A minibinder for a TfoX N-terminal domain-containing protein

The target is a TfoX N-terminal domain-containing protein from unclassified Armatimonadota.

Target sequence: MAFDAELAERVRGVLEQFPLEAGESWGEIKMFGGLCFTLNGKMTVGLGKLRLMIRLSDVDSEEAMASDLVEPMDFTGKPLKNFAYVKEEGFASDEQLLEWIRKSATYVRTLPDKPKKPRKK

Starting binder: DDIERRLRALFRTKDKQQFADEFLQIVADNPEAREEADEAIEESGLPETITLYMIAVFYYYIDNQ

Modelled complex:
Amino acid sequence: MAFDAELAERVRGVLEQFPLEAGESWGEIKMFGGLCFTLNGKMTVGLGKLRLMIRLSDVDSEEAMASDLVEPMDFTGKPLKNFAYVKEEGFASDEQLLEWIRKSATYVRTLPDKPKKPRKK
Amino acid sequence: DDIERRLRALFRTKDKQQFADEFLQIVADNPEAREEADEAIEESGLPETITLYMIAVFYYYIDNQ
Repeated sequence: MAFDAELAERVRGVLEQFPLEAGESWGEIKMFGGLCFTLNGKMTVGLGKLRLMIRLSDVDSEEAMASDLVEPMDFTGKPLKNFAYVKEEGFASDEQLLEWIRKSATYVRTLPDKPKKPRKK
Repeated sequence: DDIERRLRALFRTKDKQQFADEFLQIVADNPEAREEADEAIEESGLPETITLYMIAVFYYYIDNQ
């Protein structure tokens, strides 16, 4: 399944308005027919054809679930921590989309950079 | 080829936990499998909810401590 090109352009436009900190950059990776936007290599928002998925802190995930604007990623019957599907109505406006991106970026910024790659053995 | 065949067989599995575990194992063991998995997934007609889940699992595993 291919991702929606117009939705991708909307996200790009919103990302251009997001204030980056020193040393930060957005990236894009096509994967499994979707498109991932990364902040310094950390996934934040992903796109399919009609759906958006968002990476959120524990607190923001719980708040989003209570809002009825998202669905859990619970393919196995157990929600995948810190990821949710955003319902179409939850990103109908660019303002909503920017808010999801702000929450996601805020979360991934607080994650420690991996201190080092694993040693060869 | 072998990765694509494993994925296509896996896509027919009804056991969702087995699906998730095996998919992650294939991708984690073979960094290049993403490209082969991408083609198989696009041809499979899987719902986007599943393909987005697969992306999320990949990043959850790669990025988490």

All structures and binding changes described here are computational predictions, not experimental observations.

The first design carries Q17W, D38E and I62K, and it underperforms the starting binder in silico. Binder Asp38 hydrogen bonds to the backbone of target Phe32; the longer glutamate still lies against target Met31 and Phe32 but loses that bond. Binder Trp17 adds contact with target Phe75, while position 62 remains peripheral. The lost bond is a plausible cost, though the mutations cannot be separated. The starting binder remains the incumbent.

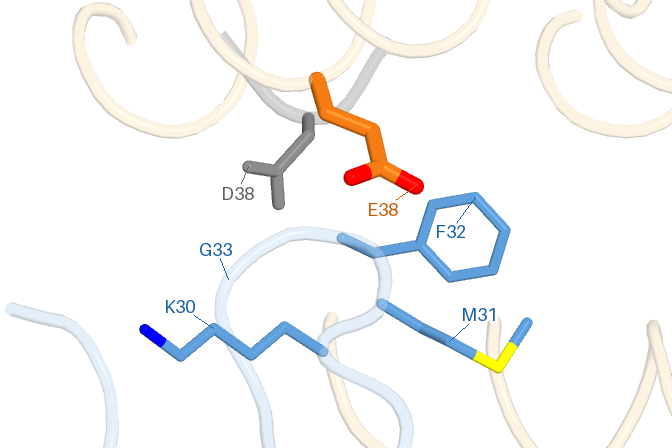
D38E near target Met31 and Phe32, with the old side chain in gray, the new one in orange and target residues in blue. In every panel, a dashed line is a polar contact in that particular model; the text follows the consensus of the predictions, so the two can differ.

Y60R, made alone, is more likely to bind, by the model, and becomes the incumbent. Binder Tyr60, on helix 4, rests against target Leu80 and Phe83, whereas arginine keeps only Leu80. Elsewhere, binder Arg34 gains target Ile29, and binder Asp38 and Glu42 draw away from target Phe32 and Gly33. The gain belongs to this mutation, but the contacts do not explain it.

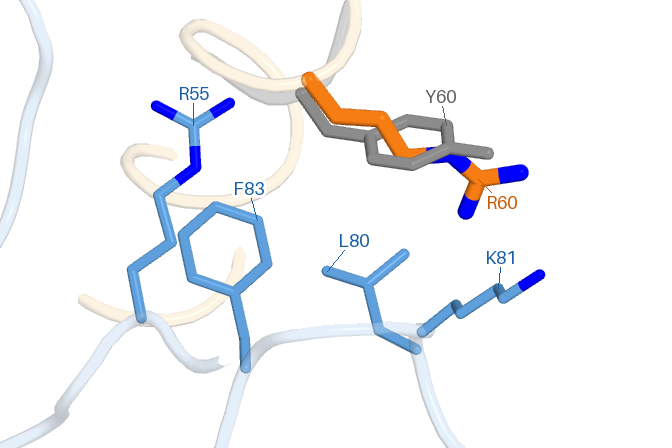
Y60R with target Arg55, Leu80, Lys81 and Phe83.

With E42D, A56V and R60Y, the design underperforms the incumbent by a wide margin in silico. Binder Ala56 sits against target Met73 and Phe83, and valine also reaches Met53 and Leu80. The restored tyrosine only grazes the target, and position 42 stays marginal. A branched side chain may crowd this part of helix 4, but the design also undoes a favorable mutation.

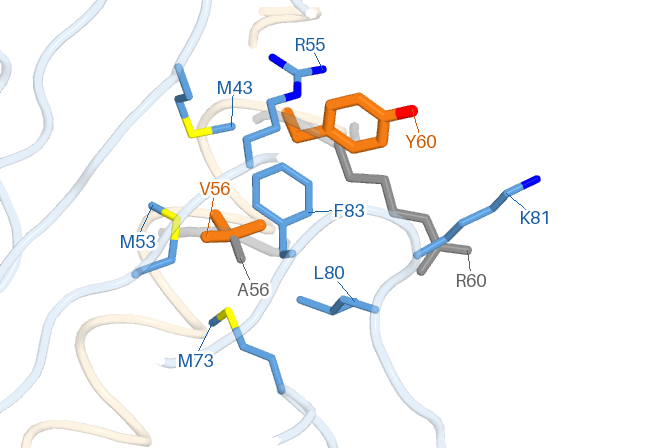
A56V and R60Y among target Met53, Met73, Leu80 and Phe83.

Combining I41Y, F58V and Q65E makes the binder much less likely to bind, by the model. Binder Tyr41 still meets target Phe32, and Val58 still meets Met31 and Phe32, but the changed sizes may fit these hydrophobic partners less well. At the binder's C terminus, Glu65 loses the backbone hydrogen bond to target Lys114. Binder Glu48 also gives up its bond to the backbone of target Leu50.

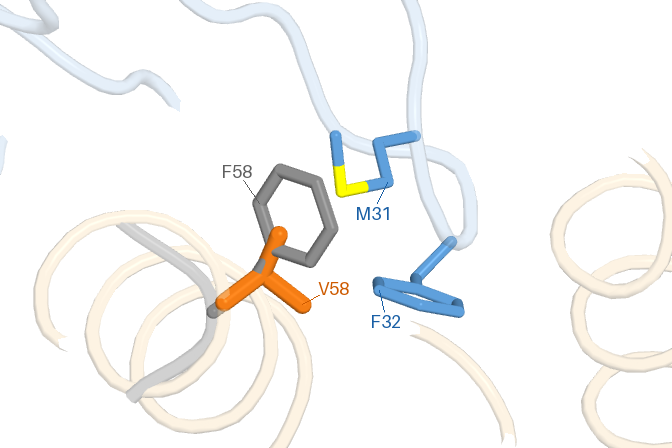
F58V beside target Met31 and Phe32.

D38N, L52K and Y53E together underperform heavily in silico, and the model cannot place the binder reliably. In the incumbent, binder Leu52 nestles among target Leu47, Arg51, Met53 and Tyr85, while Tyr53 covers Phe75 and Leu80. Asp38 hardly engages the target. Burying charges on this largely nonpolar surface would mean stripping away their water, a likely reason for the failure.

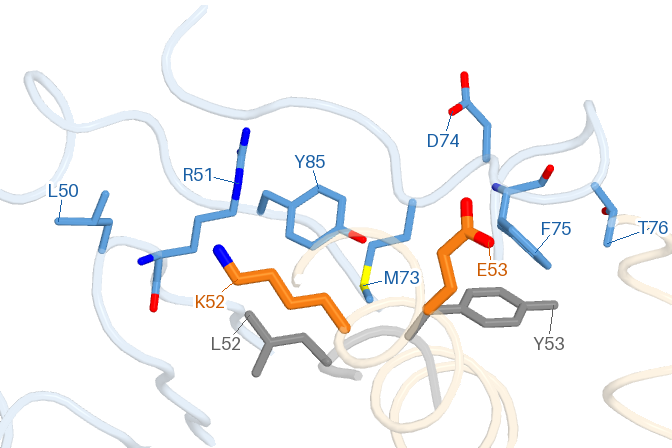
L52K and Y53E laid onto the earlier design's pose, near target Arg51, Phe75 and Tyr85.

A design with K16P, V57A and R60H is less likely to bind than the incumbent, by the model. Binder Pro16 keeps target Phe75 and adds Thr76, position 57 still just brushes Leu80, and His60 touches Leu80 as arginine does. These contacts offer little explanation, although the result is consistent with a preference for arginine at binder position 60.

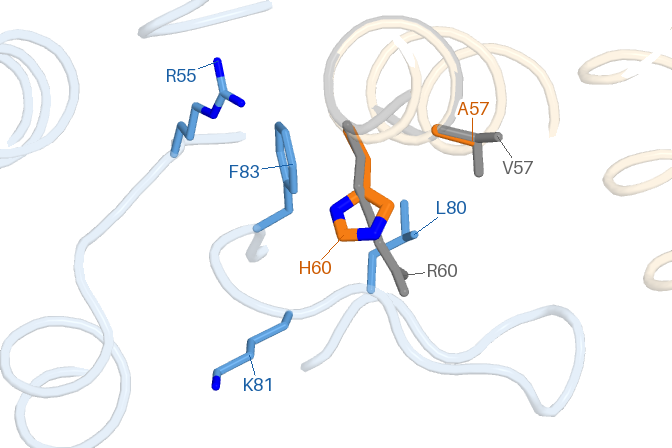
R60H and V57A near target Leu80 and Phe83.

The set I41M, L46S and E48D underperforms sharply in silico and yields no dependable pose. Binder Glu48, at the start of helix 4, hydrogen bonds to the backbone of target Lys49, Leu50 and Arg51. Aspartate has the same charge but is one carbon shorter and may not reach this loop. Binder Ile41 normally meets target Phe32, and Leu46, with no steady target contact, may support the fold, so those mutations could also contribute.

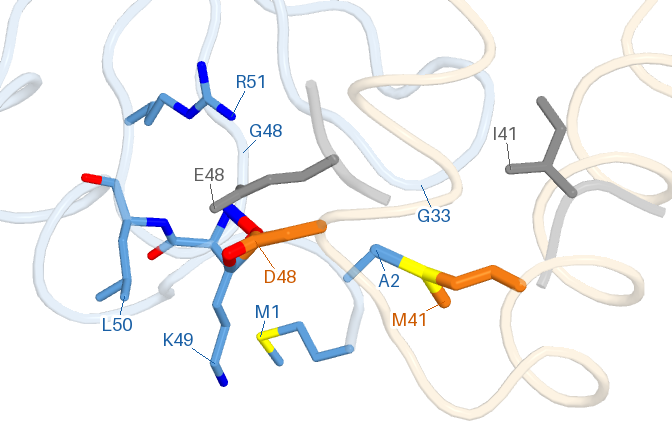
E48D and I41M with target Gly33, Lys49, Leu50 and Arg51.

R34N, I55T and V57A leave the design about level with the incumbent in silico, and are not kept. Binder Asn34 loses target Ile29 but holds Met31. Binder Ile55 spans target Met31, Phe32, Gly34, Cys36 and Met53, of which threonine retains the two methionines. Position 57 remains marginal. Threonine shares isoleucine's branching, which may preserve enough of the fit.

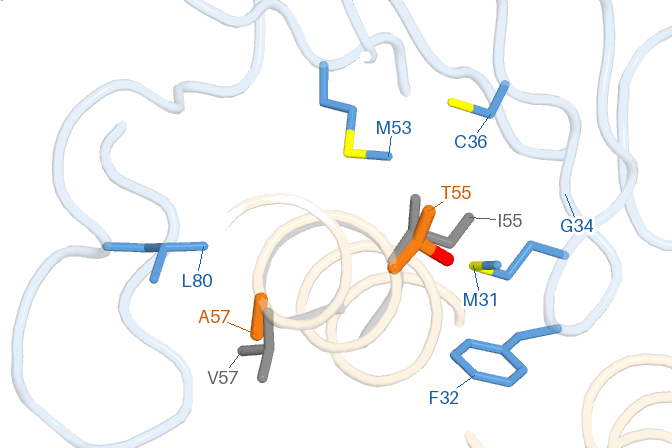
I55T and V57A with target Met31, Phe32, Cys36, Met53 and Leu80.

By the model, Q17T, T49F and I55Y make binding far less likely. Binder Tyr55 gains a hydrogen bond to the backbone of target Ile29 but leaves Met53, suggesting that its ring does not fit where isoleucine sits. Binder Phe49 adds target Phe75 and keeps its backbone bond to Tyr85, while Thr17 slips away from target Thr76. New contacts do not guarantee a better interface.

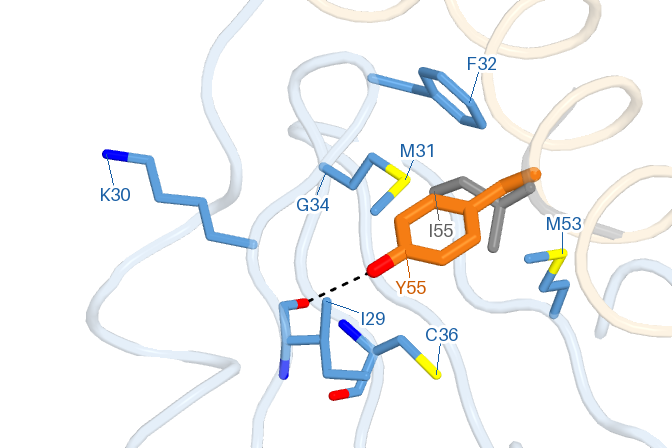
I55Y with target Ile29, Met31, Phe32, Cys36 and Met53.

The design bearing K16A, D38G and L52A underperforms greatly in silico, with no settled binding mode. Alanine cannot fill the space that binder Leu52 occupies among target Leu47, Met53 and Tyr85. The other mutations shorten a binder side chain lying on target Phe75 and put flexible glycine into helix 3. Both replacements of Leu52 accompany a loss of the pose, which suggests an anchoring role, although both also come with a mutation at binder position 38.

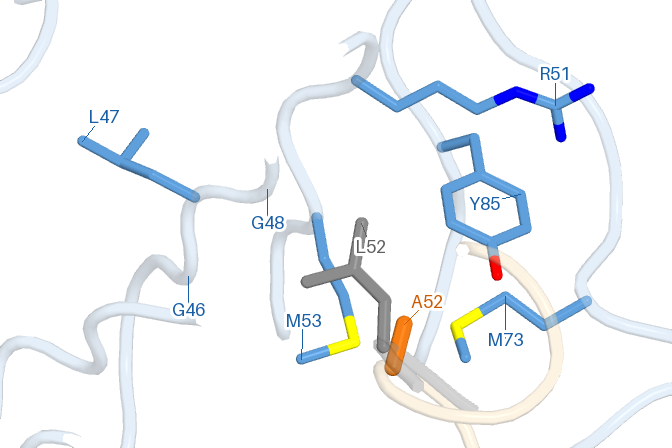
L52A among target Leu47, Arg51, Met53 and Tyr85.

D38S, Y53H and M54L together outperform the incumbent in silico, and all are carried forward. Binder Ser38 restores the hydrogen bond to the backbone of target Phe32. His53 keeps a ring against target Phe75 and Leu80 and adds Thr76, while Leu54 has less contact with Phe32 than methionine does. Binder Val27 now reaches Phe32, and Glu48 forms a salt bridge with target Arg51. The new polar interactions may help, but no single mutation can be credited.

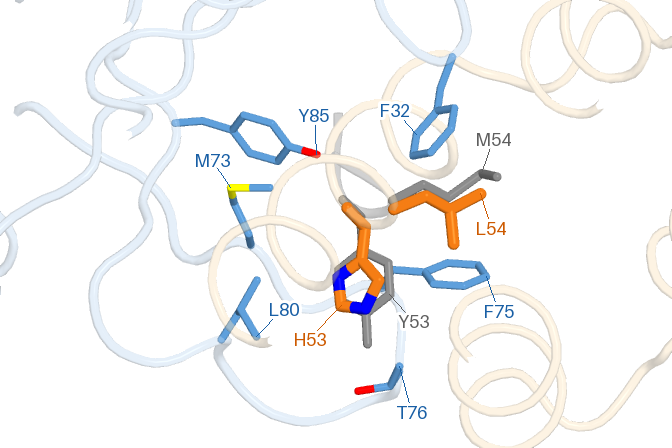
Y53H and M54L with target Phe32, Phe75, Thr76 and Leu80.

Adding T49Q, L54Y and I55L gives a design much less likely to bind, by the model. Binder Gln49 keeps the backbone bond to target Tyr85 but leaves Arg51. Tyr54 presses on target Phe32, while binder Val27 and Ala37 lose that ring. Leu55 no longer touches target Met31, Gly34 or Cys36. Leucine and isoleucine are isomers, so shape may matter more than size at this position.

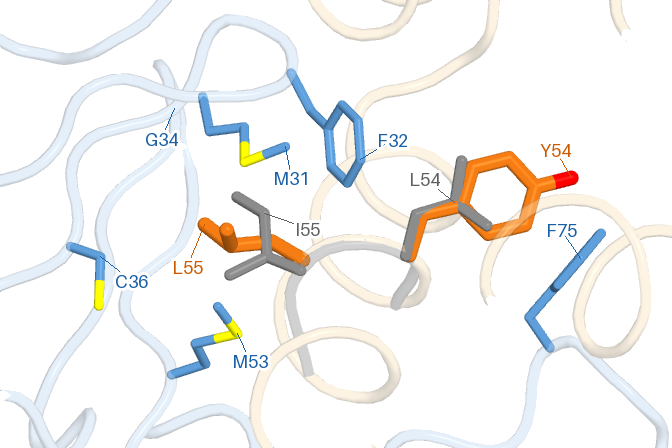
I55L and L54Y with target Met31, Phe32, Cys36 and Met53.

In silico, the combination of F23M, A56W and I62Q underperforms severely. Binder Phe23, on helix 2, lies against target Phe32, a contact that methionine fails to hold. Trp56 adds target Leu80 to Phe83, but neighboring binder Val57 loses Leu80. Position 62 makes no steady contact either way. As with valine, enlarging Ala56 may hinder close approach, though the lost aromatic pairing is an equally reasonable explanation.

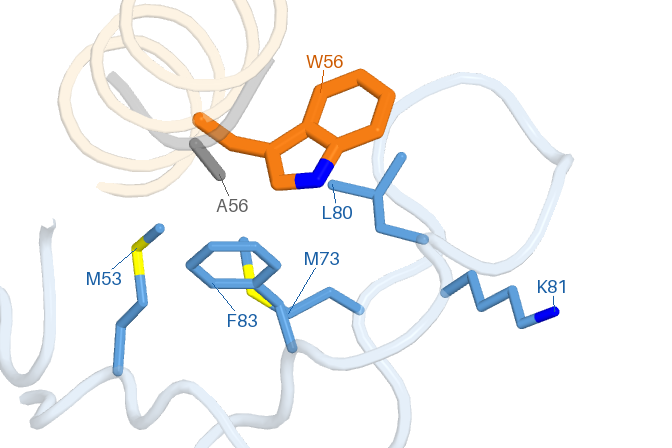
A56W near target Met73, Leu80 and Phe83.

L54F on its own is less likely to bind, by the model. Binder Leu54 merely grazes target Phe32, whereas phenylalanine lies against it, and further contacts appear elsewhere, including binder Thr49 with target Tyr85. The added contacts do not account for the decline. Given the tyrosine variant too, a ring here may crowd the binder residues that already surround Phe32.

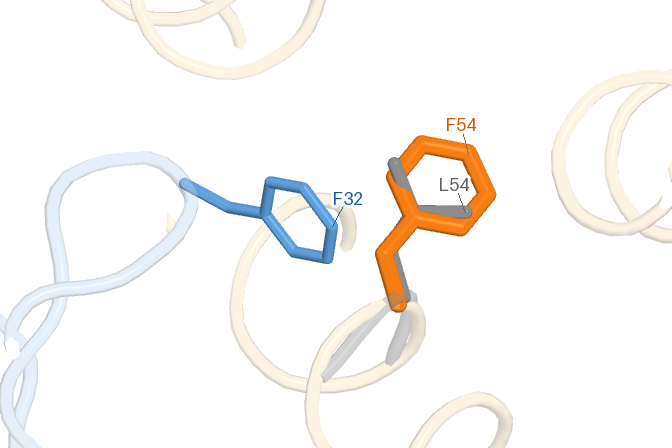
L54F beside target Phe32.

With E48L, T49Y and I50E, the design underperforms drastically in silico. Leucine has no carboxylate, and binder position 48 loses its hydrogen bonds to the target's Lys49–Arg51 backbone along with its salt bridge. Binder Tyr49 trades the backbone bond to target Tyr85 for contact with Phe75. Glu50 takes up interactions with target Arg51 and Tyr85, apparently without compensating. Like the aspartate variant, this points to a need for glutamate at binder position 48.

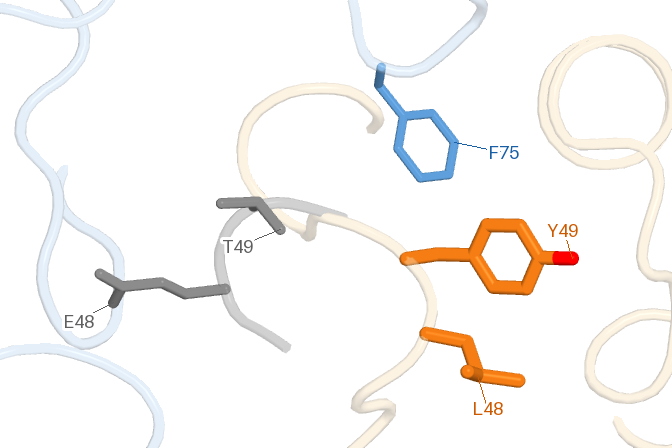
E48L and T49Y near target Phe75, with the old binder laid onto the new pose.

A20V, N30D and T51S make the binder more likely to bind, by the model, and this design becomes the incumbent. Binder Ala20 scarcely reaches target Thr76, whereas valine rests on Phe75. Ser51 hydrogen bonds to the backbone of target Phe32, a residue that threonine only brushes. Binder position 30, in a loop, stays clear of the target. The added nonpolar contact and the hydrogen bond are both plausible contributors.

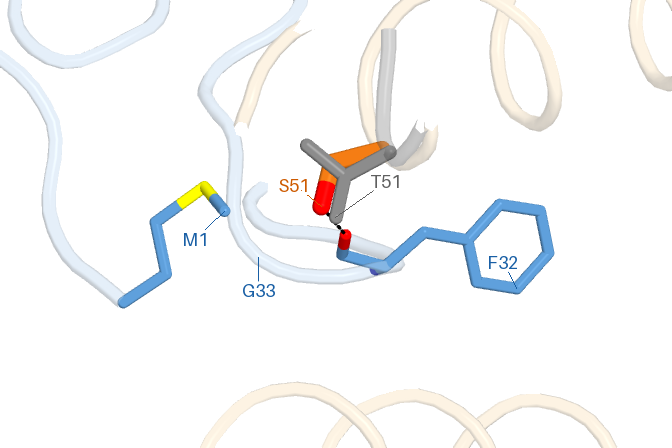
T51S with target Met1, Phe32 and Gly33.

K16Q, F23G and Y59N underperform the new incumbent by far in silico. Binder Gly23 has no side chain to offer target Phe32 and may weaken helix 2. Binder Tyr59 covers target Met31, Cys36, Thr38 and Met43, but asparagine keeps only Met43. Gln16 retains target Phe75 and loses Thr76. Removing the aromatic rings probably leaves hydrophobic target surface poorly covered.

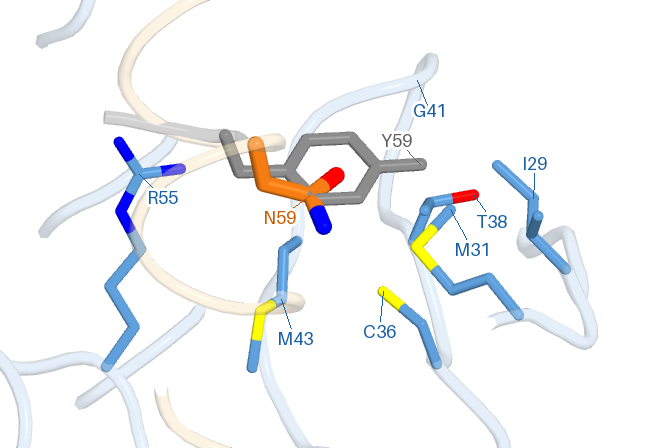
Y59N with target Met31, Cys36, Thr38 and Met43.

The single mutation V57I is about as likely to bind as the incumbent, by the model, and is not adopted. Both binder side chains touch target Leu80, and the extra carbon finds no new partner. This position seems to lie at a tolerant edge of the interface.

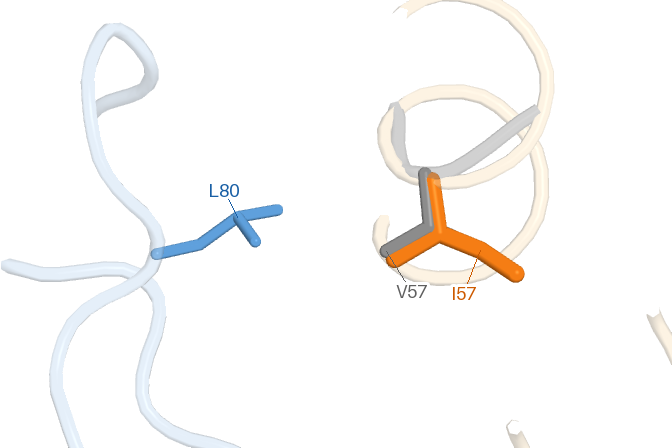
V57I beside target Leu80.

A design with K16P, Q17R and E35A performs much like the incumbent in silico, so the incumbent stays. Binder Pro16 keeps target Phe75 but loses Thr76, Arg17 only skims Thr76, and position 35 has no steady target contact before or after. The binder's contacts with target Thr76 therefore appear dispensable.

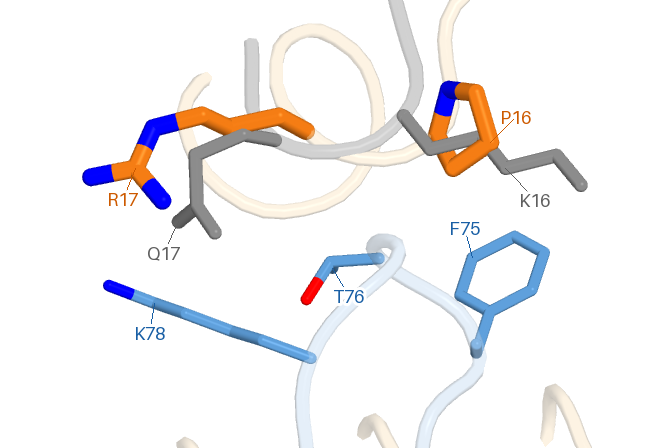
K16P and Q17R near target Phe75, Thr76 and Lys78.

The best design overall carries A20V, N30D, D38S, T51S, Y53H, M54L and Y60R. It far outperforms the starting binder in silico, and its interface is predicted with confidence.

Final binder: DDIERRLRALFRTKDKQQFVDEFLQIVADDPEAREEASEAIEESGLPETISLHLIAVFYRYIDNQ

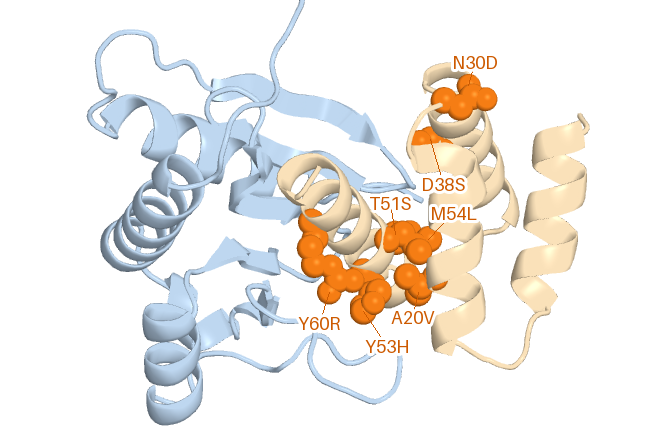
The final complex, with the target in pale blue, the binder in pale orange and side chains that differ from the start as orange spheres.

The predictions favor a binder that lays helix 4 across the target's hydrophobic strands and surrounds the loop residue Phe32, although most positional preferences are inferred from mutations made in groups. On helix 4, they favor leucine at 52 against target Leu47, Met53 and Tyr85, isoleucine at 55 against Met31 and Cys36 (threonine appears tolerated), alanine at 56, and aromatic rings at 58 and 59 over Met31. Around target Phe32, the best design uses binder Phe23, Val27 and Ile41, with small serines at 38 and 51 bonding to the backbone. Binder Val20, Ile50 and His53 cover target Phe75.

Among polar positions, the model favors glutamate at binder 48 for the target's Lys49–Arg51 backbone, threonine at 49 beside Tyr85, and arginine at 60, for reasons the contacts leave unclear. Binder positions 16, 17, 35 and 57 appear more permissive. The predictions argue against charges at 52 and 53, shrinking Leu52, replacing Glu48, removing the rings at 23, 58 and 59, and adding bulk at 54, 55 or 56, even when it creates new contacts.